# A minibinder against a YCII-related domain-containing protein

A lone tryptophan sits in a loop of the target, a YCII-related domain-containing protein from Aspergillaceae. Around it, helices and loops present a mixture of charged and nonpolar side chains, and this surface is the site considered here for an 89-residue minibinder.

Target sequence: MSSAPAKREFLCILPDKPGAQAKRLEVRPNHLEGVKPLVASGAIVAGGAMLNAHPADGETPSFKGSMMLAVAENEAQVLELLSKDIYTVSGVWDLENAQIIPFKSAVREAL

Starting binder sequence: SSGESSMTEEEARELIRAILRRLRERIEKGEFTAKSRADLERQIDALRDKIKNSVELMRMYVRFFQEVHDILEEAEERGLLVEDEEENQ

Here is the predicted structure of the unmutated complex.
Amino acid sequence: MSSAPAKREFLCILPDKPGAQAKRLEVRPNHLEGVKPLVASGAIVAGGAMLNAHPADGETPSFKGSMMLAVAENEAQVLELLSKDIYTVSGVWDLENAQIIPFKSAVREAL
Amino acid sequence: SSGESSMTEEEARELIRAILRRLRERIEKGEFTAKSRADLERQIDALRDKIKNSVELMRMYVRFFQEVHDILEEAEERGLLVEDEEENQ
């Protein structure tokens, strides 16, 4: 008798392509909408923008990429999920240089 | 066996090379249209569906997808993309 493979966390470090900031800002509303069902299903349990520096008040952030904490059975499922994201499809993320790292959360709290 | 439509690494590599070759040829000839883009998207989706359970093949797919995007972005910057939906007969 076999059971479904256990789902595990994967830390995804997702760099932006050079020059991608304008496209990132353009499609960010669509990205956030696309993430909602993944959060609801538990496929994504944390996420945010990586910055080159914290901006001063009123300054537009300078983006380095994204971080996401994905829950899947294996890396292939994580890659499939990421490949469908508007940030991949529109050329924001440099997935070739993404890091997908097996992860085990110890602490996660909102600010 | 329920995995009857699997794809080998060699088969995926050959398909990717063929897709990229045709993409570059159509752009070079000034024949990459909205229909060509739709056809390309279908080919890309079909490949992903066949290999989505293999980490190694999904890594190959990611490199391929990013190359497609880079080719199209460069072509757009050079004004080589055709807005006309019709292809030459």

All structures and effects on binding are computed rather than measured. Each variant carries one or more substitutions, chosen by a script, and is compared with its parent, the best binder so far, here called the incumbent. The first incumbent is the starting design, which cannot be placed on the target with confidence.

## Helix 3 and its surroundings

The serine 54 to valine variant is predicted to bind the target worse. The substitution replaces a small hydroxyl-bearing side chain with a branched, nonpolar one in the binder's loop before helix 3. Neither design has a dependable placement, so contacts cannot explain the decline, and serine stays.

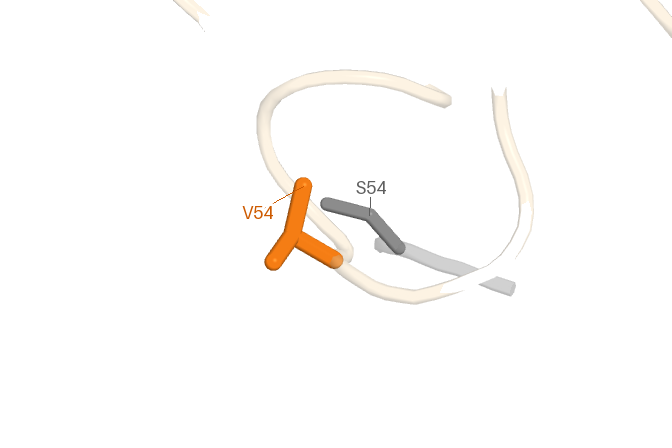
Serine 54 to valine, with the old binder laid onto the new pose and no target residue near enough to draw; close-ups show old side chains in gray, new ones in orange and target residues in blue. Throughout, dashed lines are the polar contacts of just the one model drawn; the text counts only contacts that most of the models share.

Serine 54 to tyrosine, valine 55 to leucine and histidine 69 to leucine together give a worse predicted binder. The first lies in the same loop and the other two in helix 3. The complex remains uncertain, and the loss cannot be assigned to any one substitution. The starting design is retained.

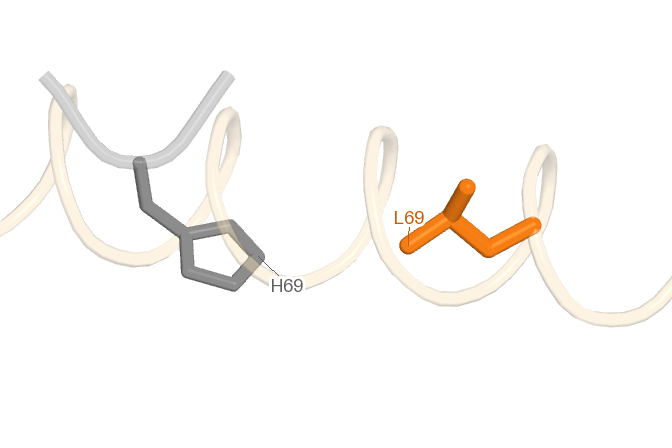
Histidine 69 to leucine, with the old binder laid onto the new pose and no target residue in drawing range.

With glutamine 66 to asparagine introduced in helix 3, the predicted affinity rises. The binder now has a credible placement, in which its Asn66 hydrogen-bonds to target Lys17. Asparagine keeps the amide of glutamine on a side chain one methylene shorter, which may position it better against this target loop. The variant becomes the incumbent.

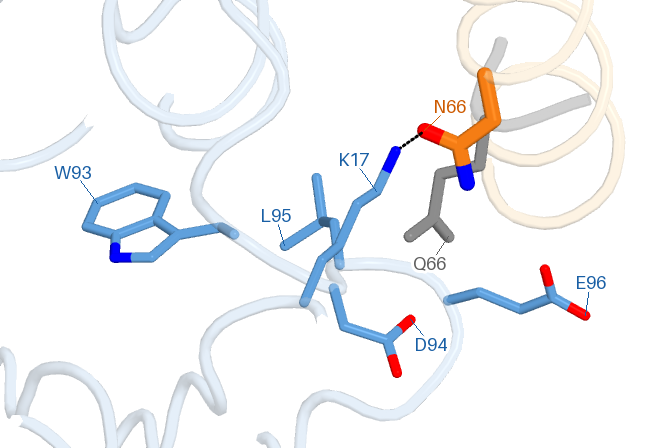
Glutamine 66 to asparagine, with target Lys17, Trp93, Asp94, Leu95 and Glu96.

Under lysine 35 to arginine, in helix 2, the computed affinity hardly moves. Neither basic side chain holds a contact with the target. Elsewhere, binder Met58 gains packing against target Ala76 and binder His69 a hydrogen bond to the backbone of target Gly91, while binder Arg59 leaves target Leu79. These shifts bring no net advantage, and lysine stays.

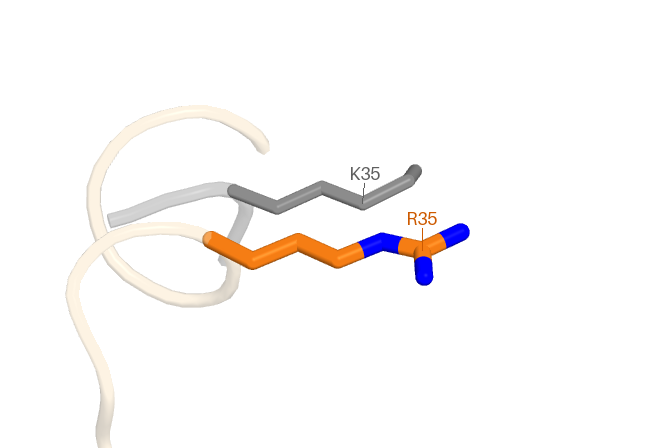
Lysine 35 to arginine, with no target residue close enough to show.

For the modelled complex, arginine 59 to phenylalanine is a strongly affinity-reducing change. In the incumbent, this helix 3 arginine forms a salt bridge with target Glu75 and rests against target Leu79. An aromatic ring could supply nonpolar packing but cannot pair with a carboxylate, which may be why the variant has no reliable placement. Arginine is kept.

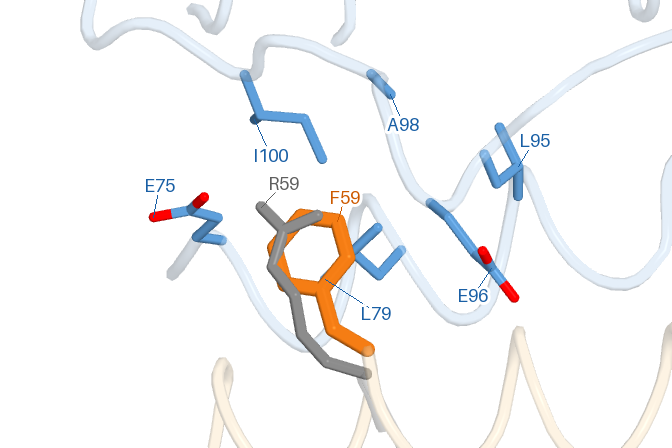
Arginine 59 to phenylalanine, with target residues including Glu75, Leu79, Leu95 and Glu96.

## The face of helix 3 and outlying positions

Under valine 55 to leucine alone, predicted binding to the target is far better. Both residues, at the start of helix 3, pack against target Glu75 and Ala76, while contact with target Leu79 passes from binder Arg59 to binder Val62. The larger aliphatic side chain plausibly seats the helix more snugly. The same substitution belonged to the unfavorable triple variant, which shows that a combined result says little about its parts. Leu55 joins Asn66 in the incumbent.

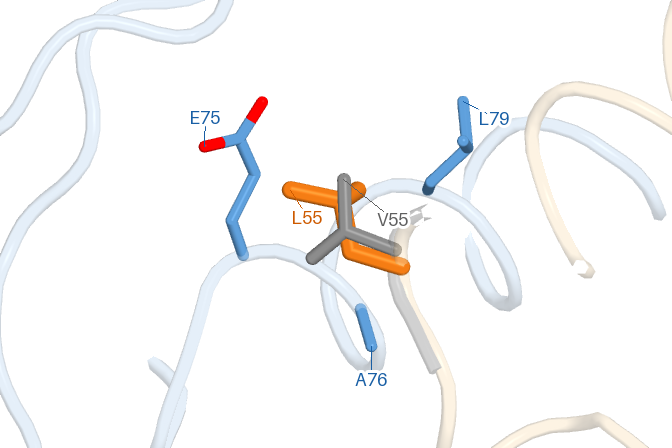
Valine 55 to leucine, with target Glu75, Ala76 and Leu79.

The glutamate 56 to histidine variant is expected to bind the target about as well as the incumbent. Although next to binder Leu55, neither residue makes a lasting target contact. Successive side chains of a helix point about 100 degrees apart, so neighbors can have very different roles. Glutamate stays.

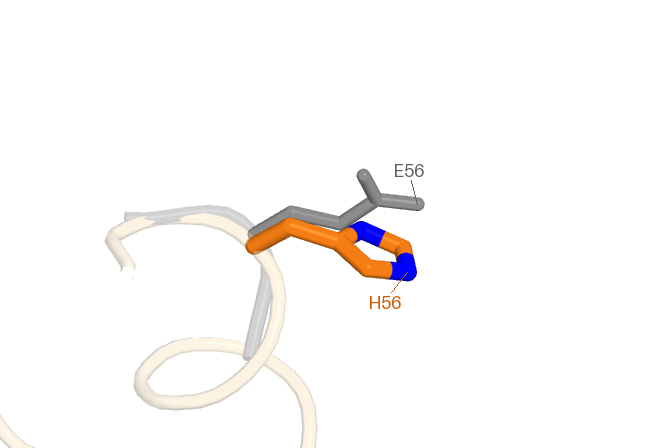
Glutamate 56 to histidine, with no target residue in drawing range.

Arginine 21 to lysine yields essentially no change in predicted binding. This helix 1 position keeps its positive charge and has no persistent partner on the target in either form, consistent with a neutral result. The incumbent stands.

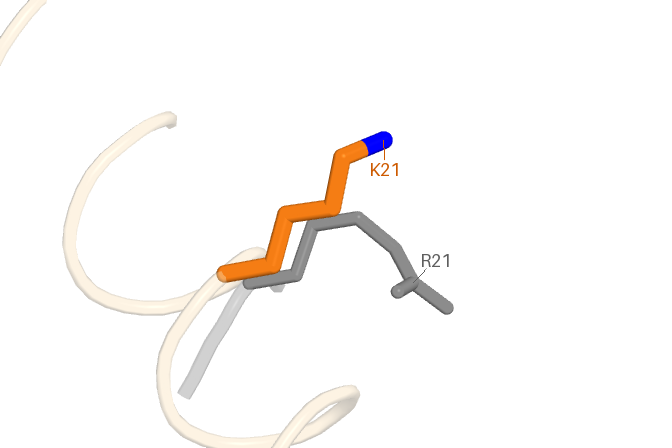
Arginine 21 to lysine, with no target residue near enough to draw.

With leucine 55 to phenylalanine, tyrosine 61 to asparagine and asparagine 66 to glutamine introduced along helix 3, the computed affinity falls sharply. The incumbent's Leu55 lies against target Glu75 and Ala76, its Tyr61 grazes target Ser83, and its Asn66 hydrogen-bonds to target Lys17 and Glu96. The variant cannot be positioned reliably. Reversing the earlier substitution at 66 may contribute, but so may adding a ring at 55 or removing one at 61. None is carried forward.

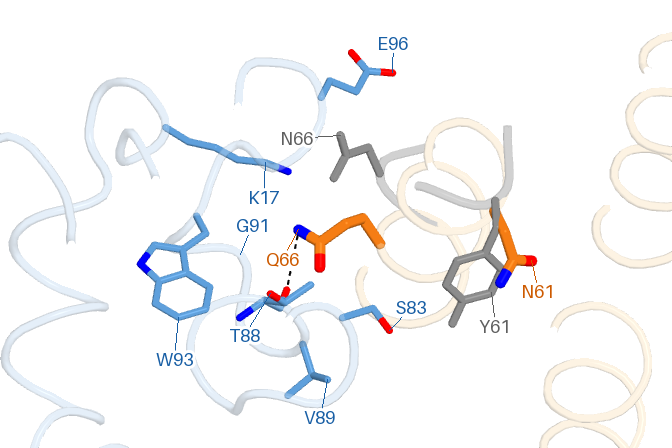
Asparagine 66 to glutamine and tyrosine 61 to asparagine, with target residues including Lys17, Ser83, Trp93 and Glu96.

## Helix 2, the connecting loop and the start of helix 3

Under arginine 48 to glutamine, the predicted affinity moves steeply downward. From helix 2, binder Arg48 lies against target Glu80 and Lys84, whereas with glutamine the arrangement of the complex is uncertain. The shorter, neutral side chain probably lacks the reach to cover these residues, and it gives up a positive charge near the glutamate. Arginine remains.

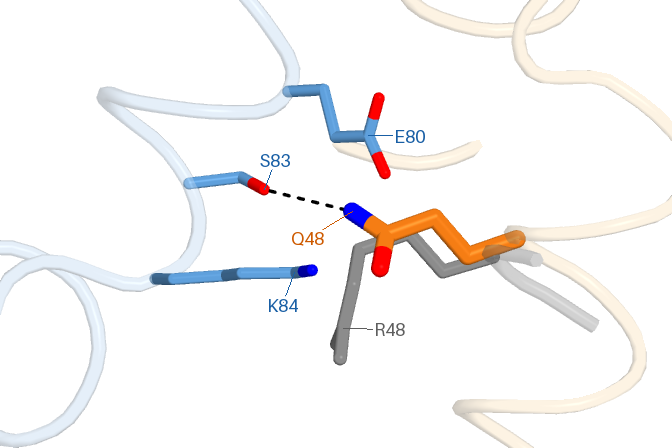
Arginine 48 to glutamine, with target Glu80, Ser83 and Lys84.

For the modelled complex, leucine 55 to isoleucine is a roughly affinity-neutral change. Isoleucine preserves the packing against target Glu75 and Ala76 and also reaches target Leu79, without evident benefit. Since it is beta-branched like valine but as large as leucine, size seems to matter more here than branching. The incumbent keeps leucine.

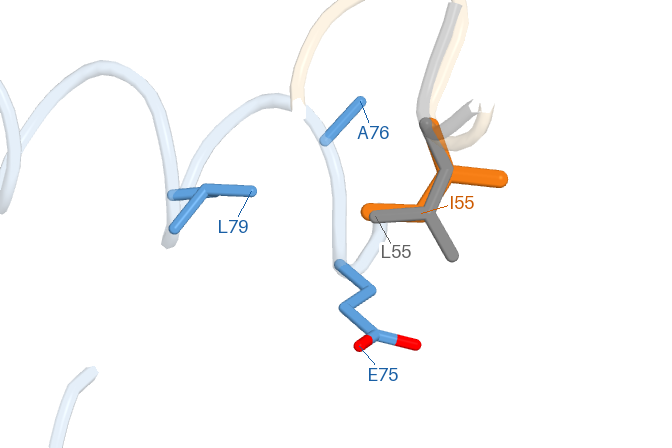
Leucine 55 to isoleucine, with target Glu75, Ala76 and Leu79.

Under lysine 52 to valine, in the loop between helices 2 and 3, computed binding is far worse. Both side chains pack against target Glu80, so the contacts alone do not explain the drop. One reasonable inference is that the positive charge of lysine matters beside this acidic residue. Lysine is retained.

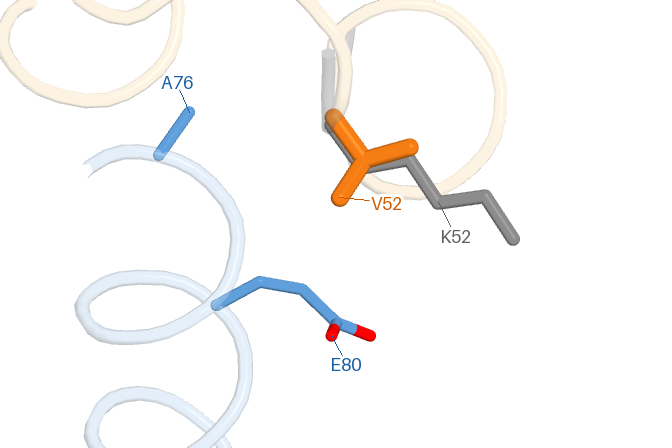
Lysine 52 to valine, with target Ala76 and Glu80.

The arginine 59 to methionine variant is predicted to bind the target much worse. Methionine is long and flexible, but it cannot form arginine's salt bridge with target Glu75, and the binder loses its well-defined placement. Taken with the phenylalanine result, this suggests that the position depends on charge pairing more than on nonpolar bulk. The incumbent is unchanged.

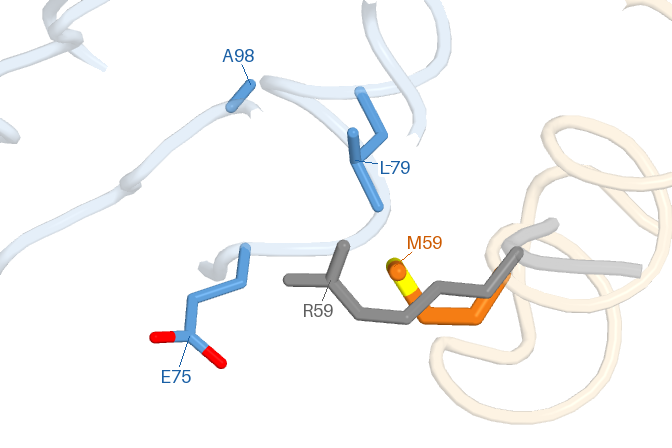
Arginine 59 to methionine, with target Glu75, Leu79 and Ala98.

Leucine 55 to histidine, methionine 58 to aspartate and valine 62 to tryptophan together give a far worse predicted binder. The original residues form a nonpolar stripe on binder helix 3: Leu55 meets target Glu75 and Ala76, Met58 meets target Leu79 and Glu80, and Val62 meets target Leu79, Leu95 and Glu96. The variant sits differently, with none of the new residues in stable contact. Added polarity, a carboxylate near target Glu80 and an oversized ring are all possible causes, and the set is discarded.

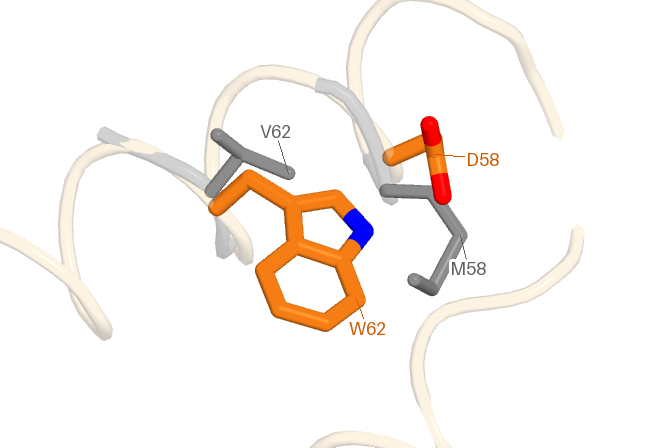
Methionine 58 to aspartate and valine 62 to tryptophan, with the old binder laid onto the new pose and no target residue close enough to show.

With arginine 48 to tyrosine introduced, the expected affinity falls a long way. The incumbent's packing against target Glu80 and Lys84 gives way to a complex that cannot be modelled with confidence. A large aromatic residue thus replaces arginine poorly, as glutamine does, pointing to a need for its charge or flexible reach. Arginine again stays.

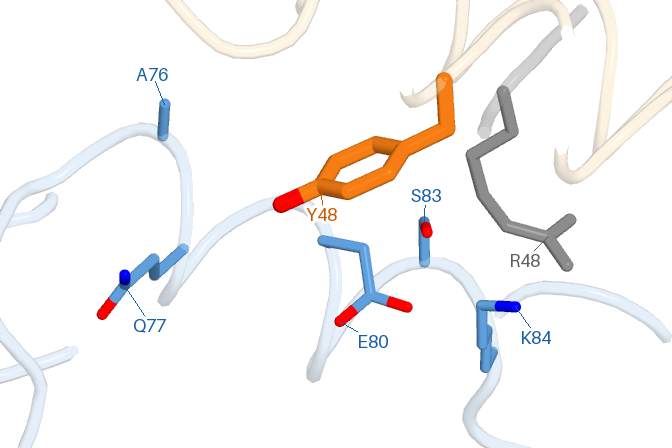
Arginine 48 to tyrosine, with target Ala76, Gln77, Glu80, Ser83 and Lys84.

Under lysine 52 to isoleucine, the computed affinity moves far downward. Lysine lies against target Glu80, while the variant finds no dependable position on the target. Both replacements tried here are uncharged and beta-branched, so either the lost charge or an altered loop conformation could be responsible. The incumbent keeps lysine.

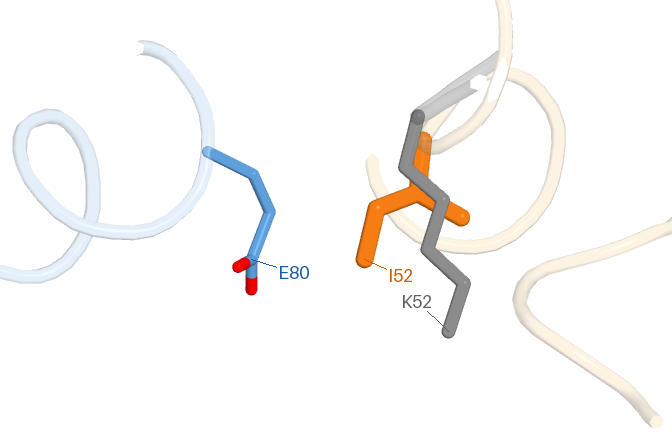
Lysine 52 to isoleucine, with target Glu80.

## The far end of helix 3 and the periphery

For the modelled complex, the combination of glutamate 41 to leucine, tyrosine 61 to phenylalanine and histidine 69 to asparagine is an affinity-enhancing change. In binder helix 2, Leu41 brushes target Val89, where glutamate had no lasting contact. In binder helix 3, Phe61 lacks the tyrosine hydroxyl and packs against target Ser83, previously only grazed. Binder His69 touched target Ser90 and Gly91 and hydrogen-bonded to the backbone of the former; asparagine keeps the glycine contact but bonds to the backbone of target Thr88.

Other contacts adjust as well. Binder Arg48 gains hydrogen bonds to the side chain and backbone of target Ser83, binder Asn66 gains one to target Asp94 while losing that to target Lys17, and binder Val62 withdraws from target Leu79 and Glu96. A closer fit around target Ser83 may underlie the gain, although no single substitution can be credited. All three enter the incumbent.

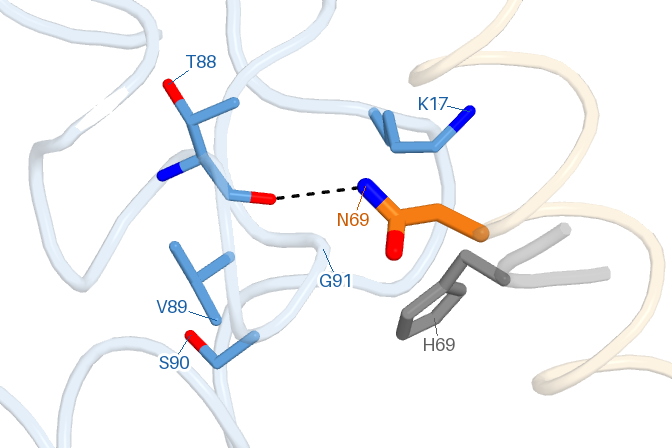
Histidine 69 to asparagine, with target Lys17, Thr88, Val89, Ser90 and Gly91.

Under arginine 37 to leucine, in helix 2, predicted binding is worse. Neither residue holds a target contact, so the effect appears indirect. Binder Asp70 loses its salt bridge with target Lys17, and binder Asn69 its packing against target Gly91. Binder Asn66 trades its hydrogen bond with target Asp94 for bonds with target Lys17 and Glu96, and binder Val62 regains target Glu96. The new contacts apparently do not compensate, and arginine is kept.

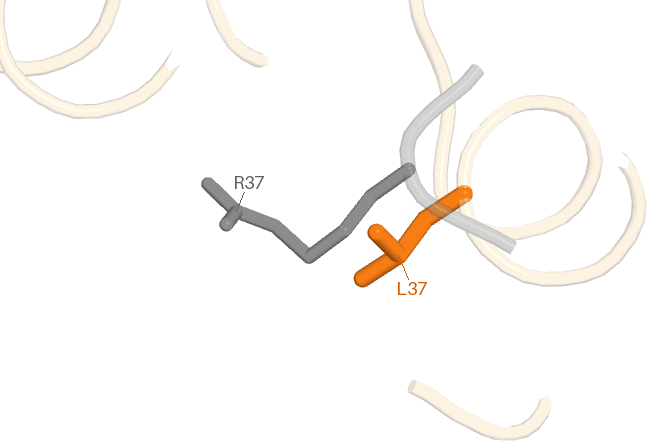
Arginine 37 to leucine, with no target residue in drawing range.

The glutamate 31 to arginine variant is predicted to bind the target about as well as the incumbent. This binder loop position does not engage the target consistently with either side chain, which probably explains why a charge reversal is tolerated. The substitution is not adopted.

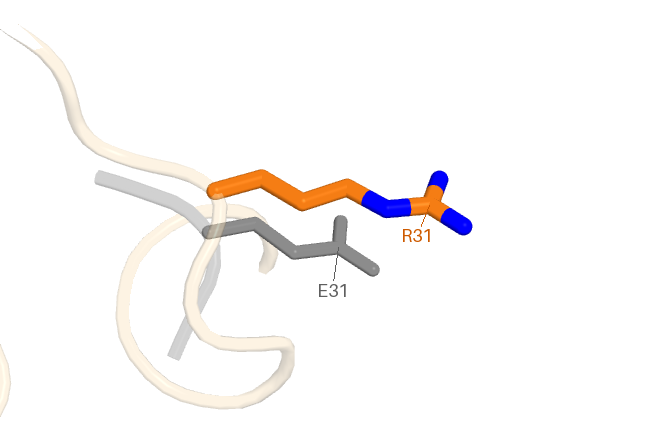
Glutamate 31 to arginine, with no target residue near enough to draw.

## The interface as a whole

The best design carries glutamate 41 to leucine, valine 55 to leucine, tyrosine 61 to phenylalanine, glutamine 66 to asparagine and histidine 69 to asparagine. It is predicted to bind far better than the starting design, and its interface is modelled with confidence.

Final binder sequence: SSGESSMTEEEARELIRAILRRLRERIEKGEFTAKSRADLLRQIDALRDKIKNSLELMRMFVRFFNEVNDILEEAEERGLLVEDEEENQ

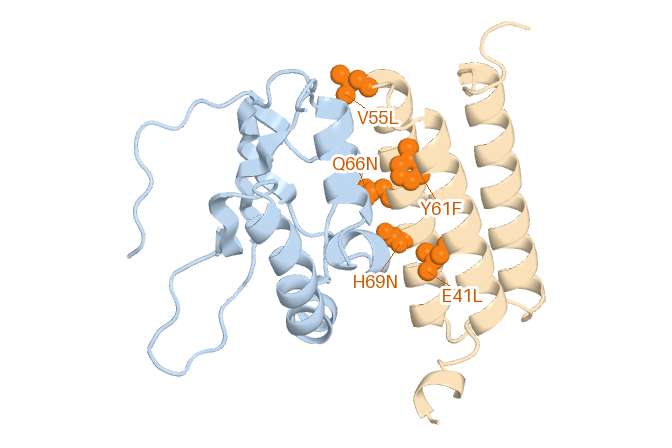
The whole final complex, with the target in pale blue, the binder in pale orange and the side chains that differ from the start as orange spheres.

The predictions favor long, positively charged binder side chains opposite the target's helical glutamates. In the final design, Arg59 forms a salt bridge with target Glu75 and Lys52 with target Glu80, while Arg48 lies across target Glu80 and Lys84 and hydrogen-bonds to target Ser83. Alongside them, the predictions favor a nonpolar face on helix 3, with leucine or isoleucine at binder position 55. That face continues through Met58 on target Leu79 and Glu80, Phe61 on target Ser83, Val62 on target Leu95 and Phe65 on target Thr88 and Val89, although none of these is tested alone.

Farther along the helix, the favored design uses short polar side chains: Asn66 toward target Asp94, Asn69 toward the backbone of target Thr88 and Asp70 toward target Lys17. Of these, only the preference for asparagine over glutamine at 66 is isolated. The predictions argue against uncharged replacements at binder positions 48, 52 and 59, against combined polar and bulky substitutions in the nonpolar stripe, and against leucine at 37, despite its lack of direct contact. The substitutions tried at binder positions 21, 31, 35 and 56 make little predicted difference.